# Sequence changes in a nanobody designed against an SGNH hydrolase-type esterase

The target was an SGNH hydrolase-type esterase domain-containing protein from Morganellaceae.

Target sequence: MLDWQRYAEQFSFEKYDTVYVILGTNDHVQISEKEKYTSKVRHFIQTIKARNQNVIWLLPPTLKDPTKNRLLDNTRHAIMTASQIEGITTVDTRTVLGETYKDAIDGTTVRTKDGIHITPNGALLTVTELLF

Starting nanobody, numbered sequentially along the chain: QVQLVESGGGLVQAGGSLRLSCAASGFSDGKYTMHWYRQAPGKEREWVAAIMGVSGKKHYADSVKGRFTISRDNAKNTVYLQMNSLKPEDTAVYYCNVLEVYGMQFLVHYWGQGTQVTVSS

Predicted starting complex, target first:
Amino acid sequence: MLDWQRYAEQFSFEKYDTVYVILGTNDHVQISEKEKYTSKVRHFIQTIKARNQNVIWLLPPTLKDPTKNRLLDNTRHAIMTASQIEGITTVDTRTVLGETYKDAIDGTTVRTKDGIHITPNGALLTVTELLF
Amino acid sequence: QVQLVESGGGLVQAGGSLRLSCAASGFSDGKYTMHWYRQAPGKEREWVAAIMGVSGKKHYADSVKGRFTISRDNAKNTVYLQMNSLKPEDTAVYYCNVLEVYGMQFLVHYWGQGTQVTVSS
């Protein structure tokens, strides 16, 4: 598992005007874990905001496997709660990628083969569409 | 250092043409999208066009489709906006913007300083 906290501490966020975060897509949070996960997300946001105040969190998209989607609402709610407390905006990627899972949009592959993660082109498309 | 330099703005009569350039440096290869935005006096900044970094796919706002063409010269790291059939409502400061994917976990924006386009009636 990649150590997001240590990576964020080393990244030069201050160089940019806006930072979009695409994390949590494979974090299947049980109800009993929501408070602890919220605290982790808050600490992560604080680390970024120390370098760049302009942070937006892109909430997890719908996954290919419907059984894996059941816990993502807990994940989204924890991220939204942490973001509200820390004063950053969240955006629901499903408004661009769809309420149901899609491999591609307009001929652009937007999801990785695992059916979980967003491709670089999918992320670029998502943010580009949200700016309108 | 990331840098964006816009050029090519100016005064033109309605129906005329201009070509804007955005020269970019300091960006990672292939994992970014180049955008043009514009902002007219008293209005919010609006998106105009984009060219996707990897695929090269082009996108346009409805208000400019058929009149504006975005293109890219990868050897020069430069993006162009060819603006034809210009109208007074196209008058604005035009901004170049990069949206870059970093490490699959972050996207970041960087804005240029803008170039003025004025279309006289």
């Amino acid at each position: 598992m990649l150590d997001w906290q240590r990576y964020a501490e080393q990244f030069s966020f201050e160089k940019y005007d806006t930072v979009y975060v695409i994390l949590g897509t494979n974090d299947h949070v049980q109800i009993s874990e929501k408070e602890k996960y919220t605290s982790k997300v808050r600490h992560f946001i604080q680390t970024i905001k120390a370098r760049n105040q302009n942070v937006i969190w892109l909430l997890p998209p719908t996954l290919k496997d419907p059984t894996k989607n059941r816990l993502l609402d807990n994940t989204r709610h924890a991220i939204m709660t942490a973001s509200q407390i820390e004063g950053i905006t969240t955006v629901d990627t499903r408004t661009v990628l769809g309420e149901t899972y899609k491999d591609a949009i307009d001929g652009t592959t937007v999801r990785t083969k695992d059916g979980i993660h967003i491709t670089p082109n999918g992320a670029l498309l998502t943010v580009t569409e949200l700016l309108f | 250092q990331v840098q964006l330099v816009e050029s090519g703005g100016g005064l033109v009569q309605a129906g005329g043409s201009l070509r804007l350039s955005c020269a970019a440096s300091g960006f990672s290869d292939g994992k970014y999208t180049m955008h043009w935005y514009r902002q007219a006096p008293g209005k919010e900044r609006e998106w105009v066009a984009a060219i996707m970094g990897v695929s090269g796919k082009k996108h346009y706002a409805d208000s400019v489709k058929g009149r504006f063409t975005i293109s890219r010269d990868n050897a020069k790291n430069t993006v162009y906006l060819q603006m034809n059939s210009l109208k007074p409502e196209d008058t604005a400061v035009y901004y170049c913007n990069v949206l870059e994917v970093y490490g699959m976990q972050f996207l970041v924006h960087y804005w240029g300083q803008g170039t003025q386009v004025t279309v006289s009636s």

None of these binders was made or tested, so all structures and binding effects are computed predictions.

## K31H+L99R+Y102F

In the starting binder, the first parent, K31 grazed target L124, L99 rested on target Y20, L124 and V127, and Y102 met target F11. Per the model, binding moved downward, and the parent stayed.

H31 reached target P120 and F102 added target Y16, while R99 traded target Y20 and L124 for L131. A charge probably suited that hydrophobic patch poorly, though the replacements were not separated.

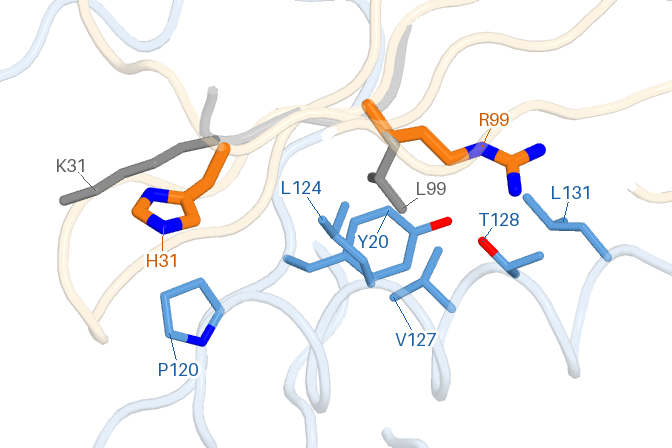
L99R and K31H near target Y20, P120, L124, V127 and L131, with old side chains gray, new ones orange and target residues blue. Here and below, any dashes link polar atoms that lie close in one sampled model; the text follows the consensus of the predictions, so the two can differ.

## F106L+V108I

In the binder's CDR3 loop, F106 nestled among target Y7, F13, V21 and F44, and V108 touched target Y16 and V19. In silico, the pair lowered affinity sharply and was dropped.

No reliable placement emerged. Leucine may have been too small for the aromatic pocket, but V108I could also have contributed.

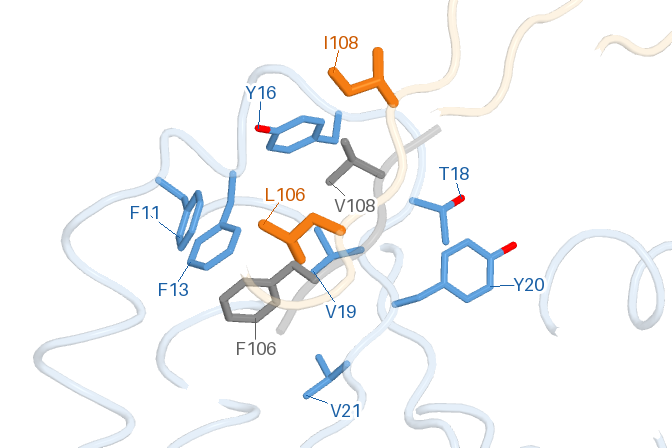
F106L and V108I beside target F13, Y16, V19 and V21.

## Y32D+F106R+Y110S

F106 occupied that pocket, while Y32 only brushed target L124 and Y110 skirted target K15 and D17. With these replacements, the complex was predicted to form less readily, so the parent remained.

The variant's position on the target was uncertain. Burying arginine's charge among nonpolar side chains was one plausible cost.

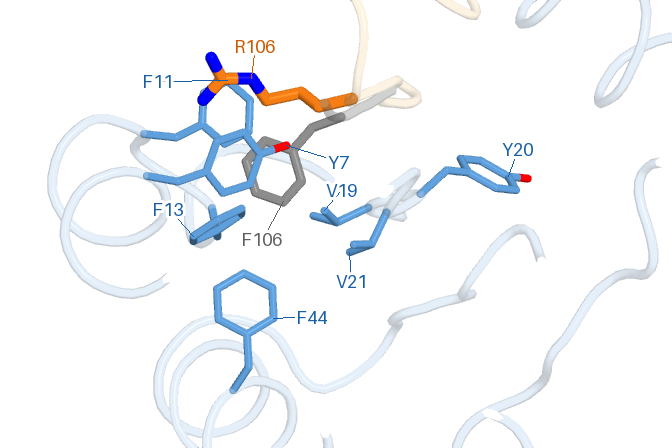
F106R with target Y7, F13, V21 and F44.

## L99Q+F106Y

Both original residues had largely hydrophobic partners: target Y20, L124 and V127 for L99, and the aromatic pocket for F106. Computed binding strength seemed far lower than the parent's, and the variant was discarded.

The model could not settle on a bound arrangement. Each replacement added a polar group, possibly with no hydrogen-bond partner to repay its burial.

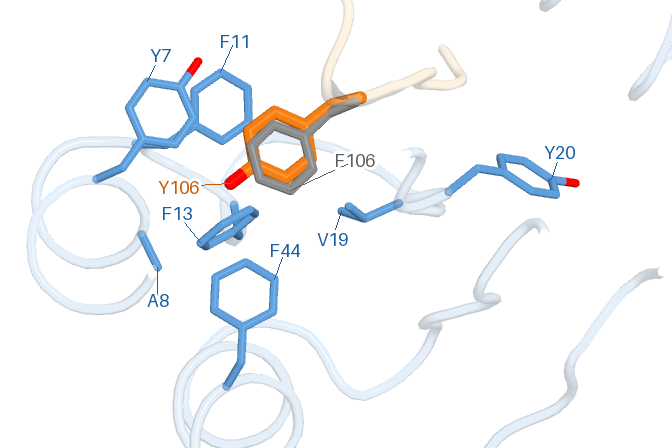
F106Y among target Y7, F11, F13 and F44.

## L99F

This time the leucine against target Y20, L124 and V127 changed alone. Modelled binding moved downward, so leucine stayed.

F99 exchanged target Y20 for L131, and binder Y37 gained target F132. However, binder M52, V54 and V101 lost their respective contacts with target L125, N121 and L124. The bulkier ring may have nudged its neighbors off that helix.

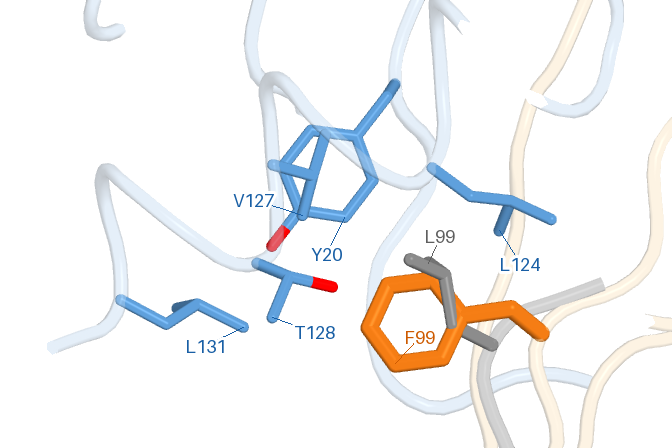
L99F against target Y20, L124, V127 and L131.

## F106Y+L107D+Y110R

Next to the pocket-filling F106, L107 made a backbone hydrogen bond with target Y20 and lay against target Y20, I22, A123, L124 and V127. Y110 had only glancing contact with target K15 and D17. In silico, the trio cut affinity steeply, and the parent was retained.

There was no trustworthy structure to inspect. Aspartate in L107's oily surroundings was a likely liability, as was the hydroxyl added at 106.

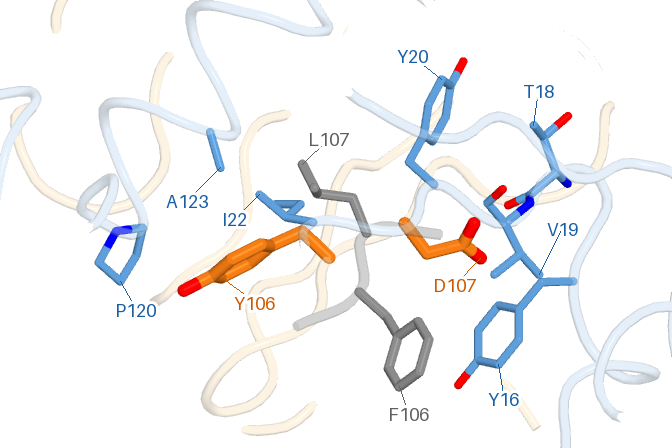
F106Y and L107D, overlaid on the parent's pose, near target Y20, I22 and A123.

## K31Y+Q105A+Y110D

Q105 touched target W4 and L23, and its backbone paired with target I22. K31 and Y110 sat at the margins, by target L124 and by K15 and D17, respectively. The complex was expected to form much more readily, and this variant became the parent.

Y31 covered target P120 and N121, D110 met target Y16, and A105 kept the backbone bond while swapping target W4 for Y7. Binder Y102 gained target S12 and F13, including a hydrogen bond to the S12 backbone, though binder W111 lost its bond to target D17. CDR3 may have seated better, but no single replacement could be credited.

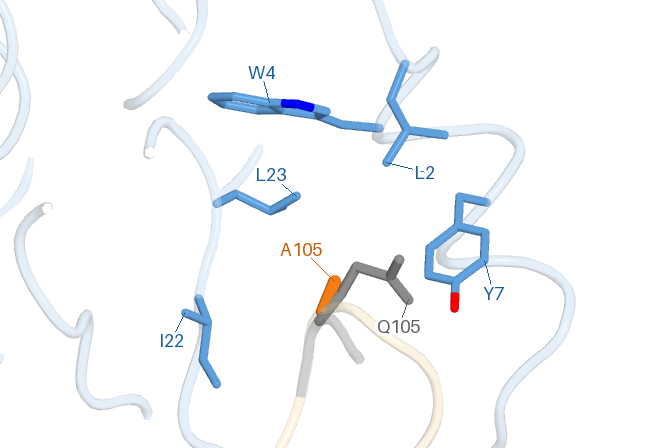
Q105A with target W4, Y7, I22 and L23.

## Y102A

Y102 now lay across target F11, S12, F13 and Y16, hydrogen-bonded to the S12 backbone. Predicted binding strength appeared far below the parent's, so tyrosine was kept.

The alanine variant could not be placed with confidence. Removing both the ring and its hydroxyl probably took away an anchor.

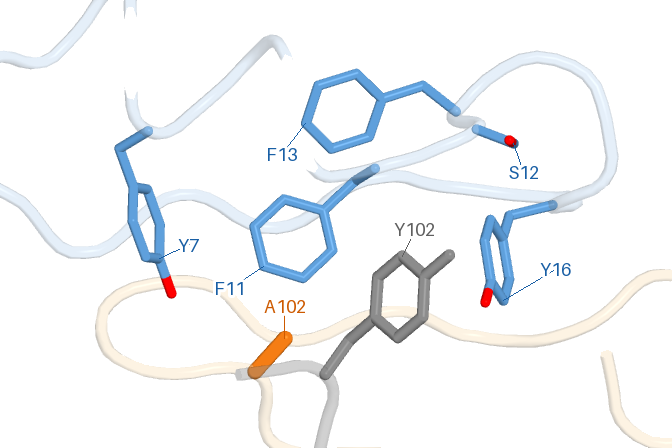
Y102A beside target F11, S12, F13 and Y16.

## H109S

H109 paired its backbone with target D17 and T18, touched target T18, Y20 and L131, and hydrogen-bonded to Y20. According to the model, binding moved upward, making this the new parent.

S109 retained only the backbone bonds, and binder A50 lost target F132. The contacts did not explain the gain, although a smaller side chain might have eased crowding along the target strand.

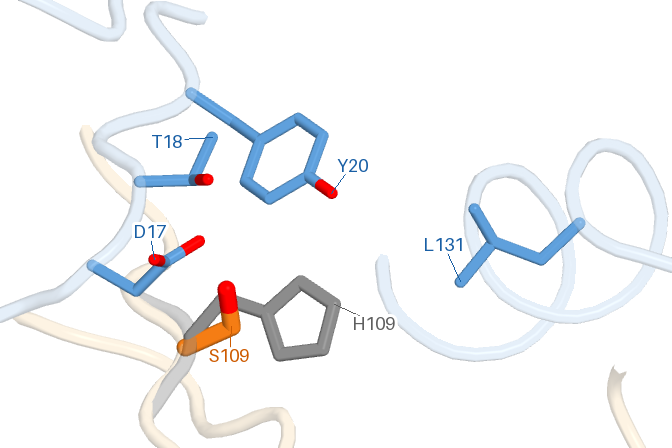
H109S near target D17, T18, Y20 and L131.

## H59M+V108Y

In the parent, H59 leaned on target F132 and V108 on target Y16. In silico, these replacements reduced affinity, and neither was carried forward.

M59 left target F132 and only skimmed T128 and E129, while Y108 found no partner beyond target Y16. Losing the histidine's packing may have mattered, but the evidence was mixed: binder H35 and Y37 picked up F132, and S109 bonded to target Y20.

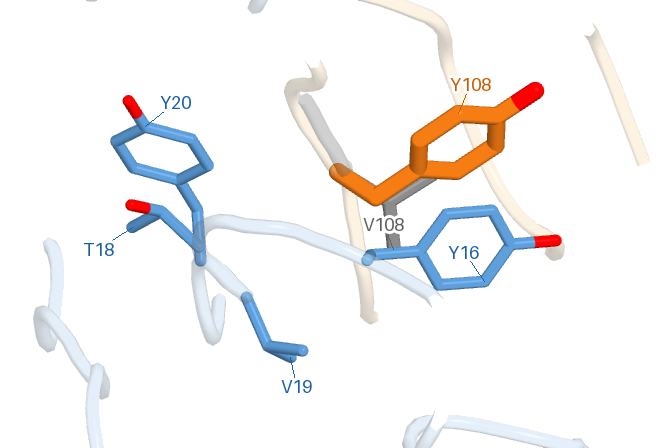
V108Y alongside target Y16, T18, V19 and Y20.

## V101T+A105D

V101 contacted target P120 and L124, while A105 touched target Y7 and L23 and paired with the I22 backbone. The complex was predicted to form about as readily as before, leaving the parent in place.

Both new residues preserved those contacts, and D105 added a hydrogen bond to target Y7. Among other shifts, binder M104 lost its own bond to Y7, so gains and losses may have cancelled.

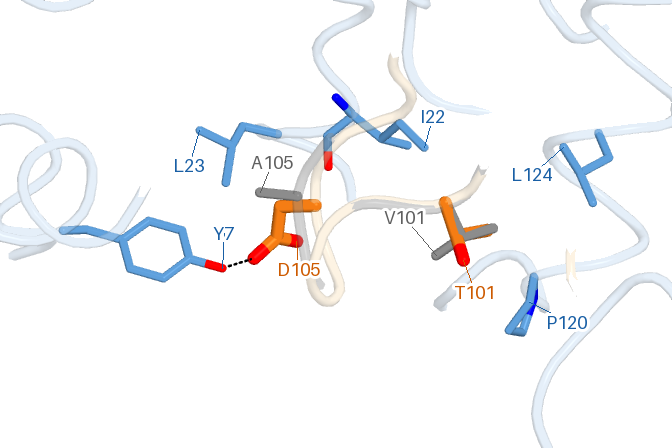
A105D and V101T with target Y7, L23, P120 and L124.

## T33V+M52F

T33 in CDR1 hydrogen-bonded to target T128, and M52 in CDR2 touched target L124. Modelled binding strength seemed higher than the parent's, and both replacements were adopted.

V33 settled on target L124, which binder L107 no longer touched, and F52 spanned target L124, L125 and T128. Broader nonpolar coverage of the helix by the pair probably outweighed the lost hydrogen bond.

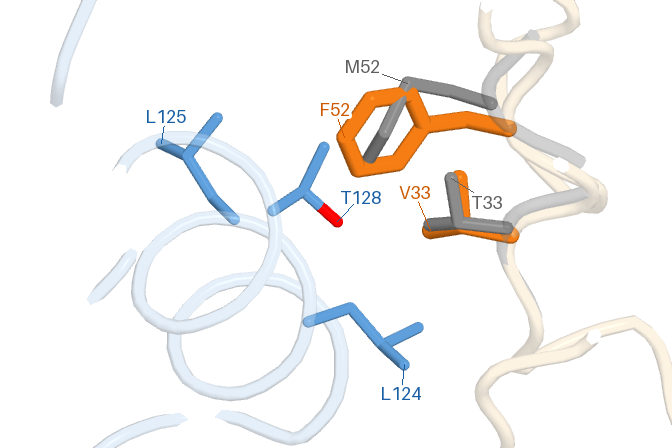
M52F and T33V against target L124, L125 and T128.

## V54I

V54 scarcely reached target N121. Per the model, binding moved neither up nor down to any real extent, and valine stayed.

I54 made no lasting contact, suggesting that an extra carbon had little to offer at this edge.

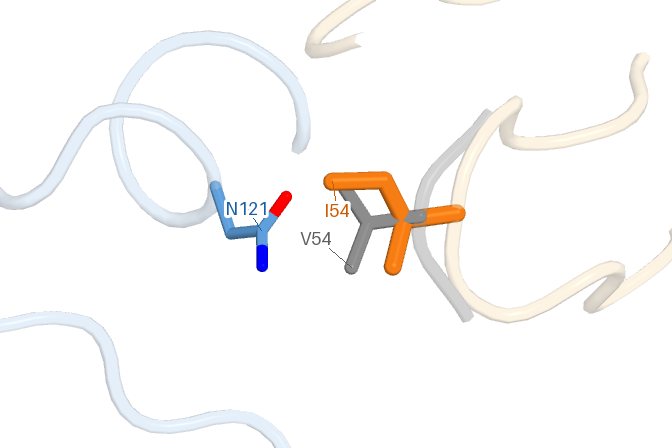
V54I near target N121.

## Y31G

The Y31 ring rested on target P120 and N121. In silico, removing it left affinity essentially unaltered, and the parent was kept.

G31 merely brushed target L124. The ring's contacts apparently contributed little, at least in this parent.

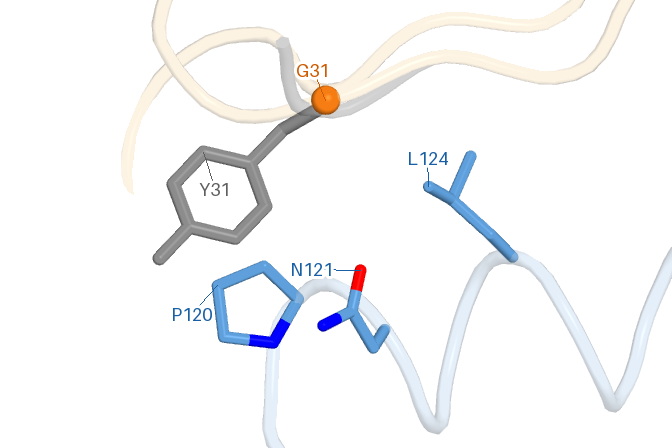
Y31G with target P120, N121 and L124.

## L107I+D110E

L107 sat among target Y20, I22, A123 and V127, while D110 hovered near target K15, Y16 and D17. The complex was expected to form less readily, so the pair was set aside.

I107 kept the backbone bond to target Y20 but traded V127 for L124, and E110 bonded to the target D17 backbone. Although binder H35 gained a bond to target T128, binder F52, H59 and L99 lost target T128, F132 and Y20, respectively. Isoleucine's branching near the backbone may have shifted the fit, though D110E could share responsibility.

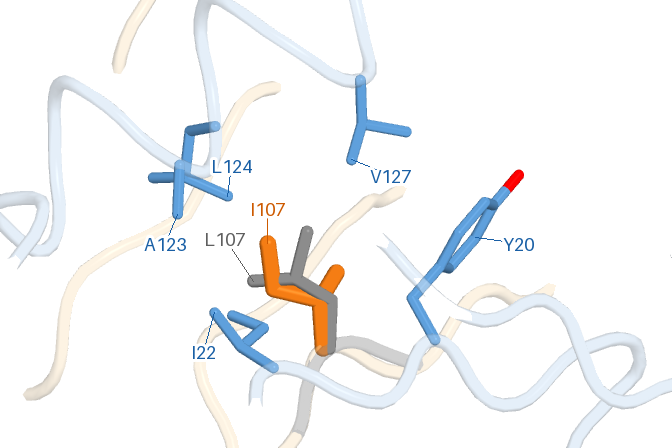
L107I among target Y20, I22, A123, L124 and V127.

## L99Q+F106L+L107I

L99 and L107 both bridged target Y20 and the helix bearing V127, while F106 contacted target Y7, A8, F11, F13, V21 and F44. Predicted binding strength looked far lower than the parent's, and the variant was dropped.

Q99 held only target V127, and L106 only target F13 and V21, whereas I107 added target L124. Binder Y102 also lost its bond to target S12. Thinner packing at the center of the interface was the likely cause.

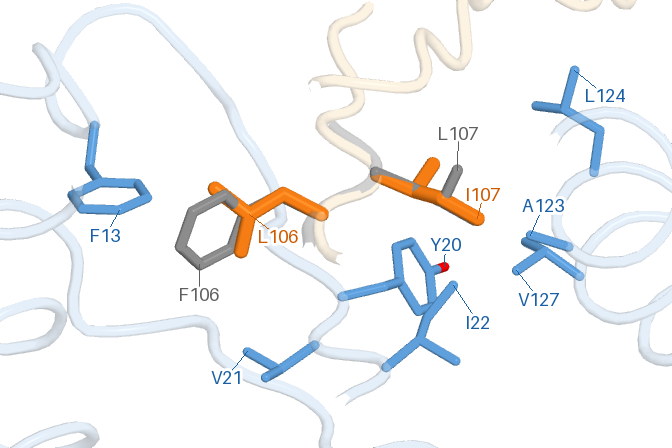
F106L and L107I with target F13, Y20, V21, I22 and V127.

## What this target wants from a binder

The best design carried K31Y+T33V+M52F+Q105A+H109S+Y110D and was predicted to bind far better than the starting nanobody.

Final sequence: QVQLVESGGGLVQAGGSLRLSCAASGFSDGYYVMHWYRQAPGKEREWVAAIFGVSGKKHYADSVKGRFTISRDNAKNTVYLQMNSLKPEDTAVYYCNVLEVYGMAFLVSDWGQGTQVTVSS

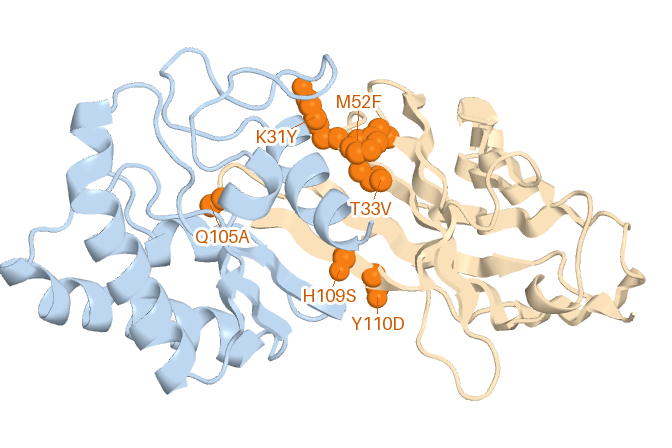
The final complex, with the target pale blue, the binder pale orange and side chains that differ from the start as orange spheres.

The predictions favored a CDR3 that paired its backbone with the target's D17–I22 stretch through binder positions 105, 107 and 109, with serine preferred over histidine at 109. For packing, they favored tyrosine at 102 and leucine at 99, each supported by a single replacement. Combined replacements pointed to phenylalanine at 106 for the aromatic pocket, leucine at 107, and valine at 33 together with phenylalanine at 52 over the helix around target L124.

The model tolerated the later changes at binder positions 31, 54, 101 and 105. It disfavored removing the ring at 102, enlarging 99, and every variant that replaced F106 or put a polar or charged side chain at 99 or 107. Hydrophobicity alone did not appear sufficient at these central positions, where the predictions also favored a matching shape.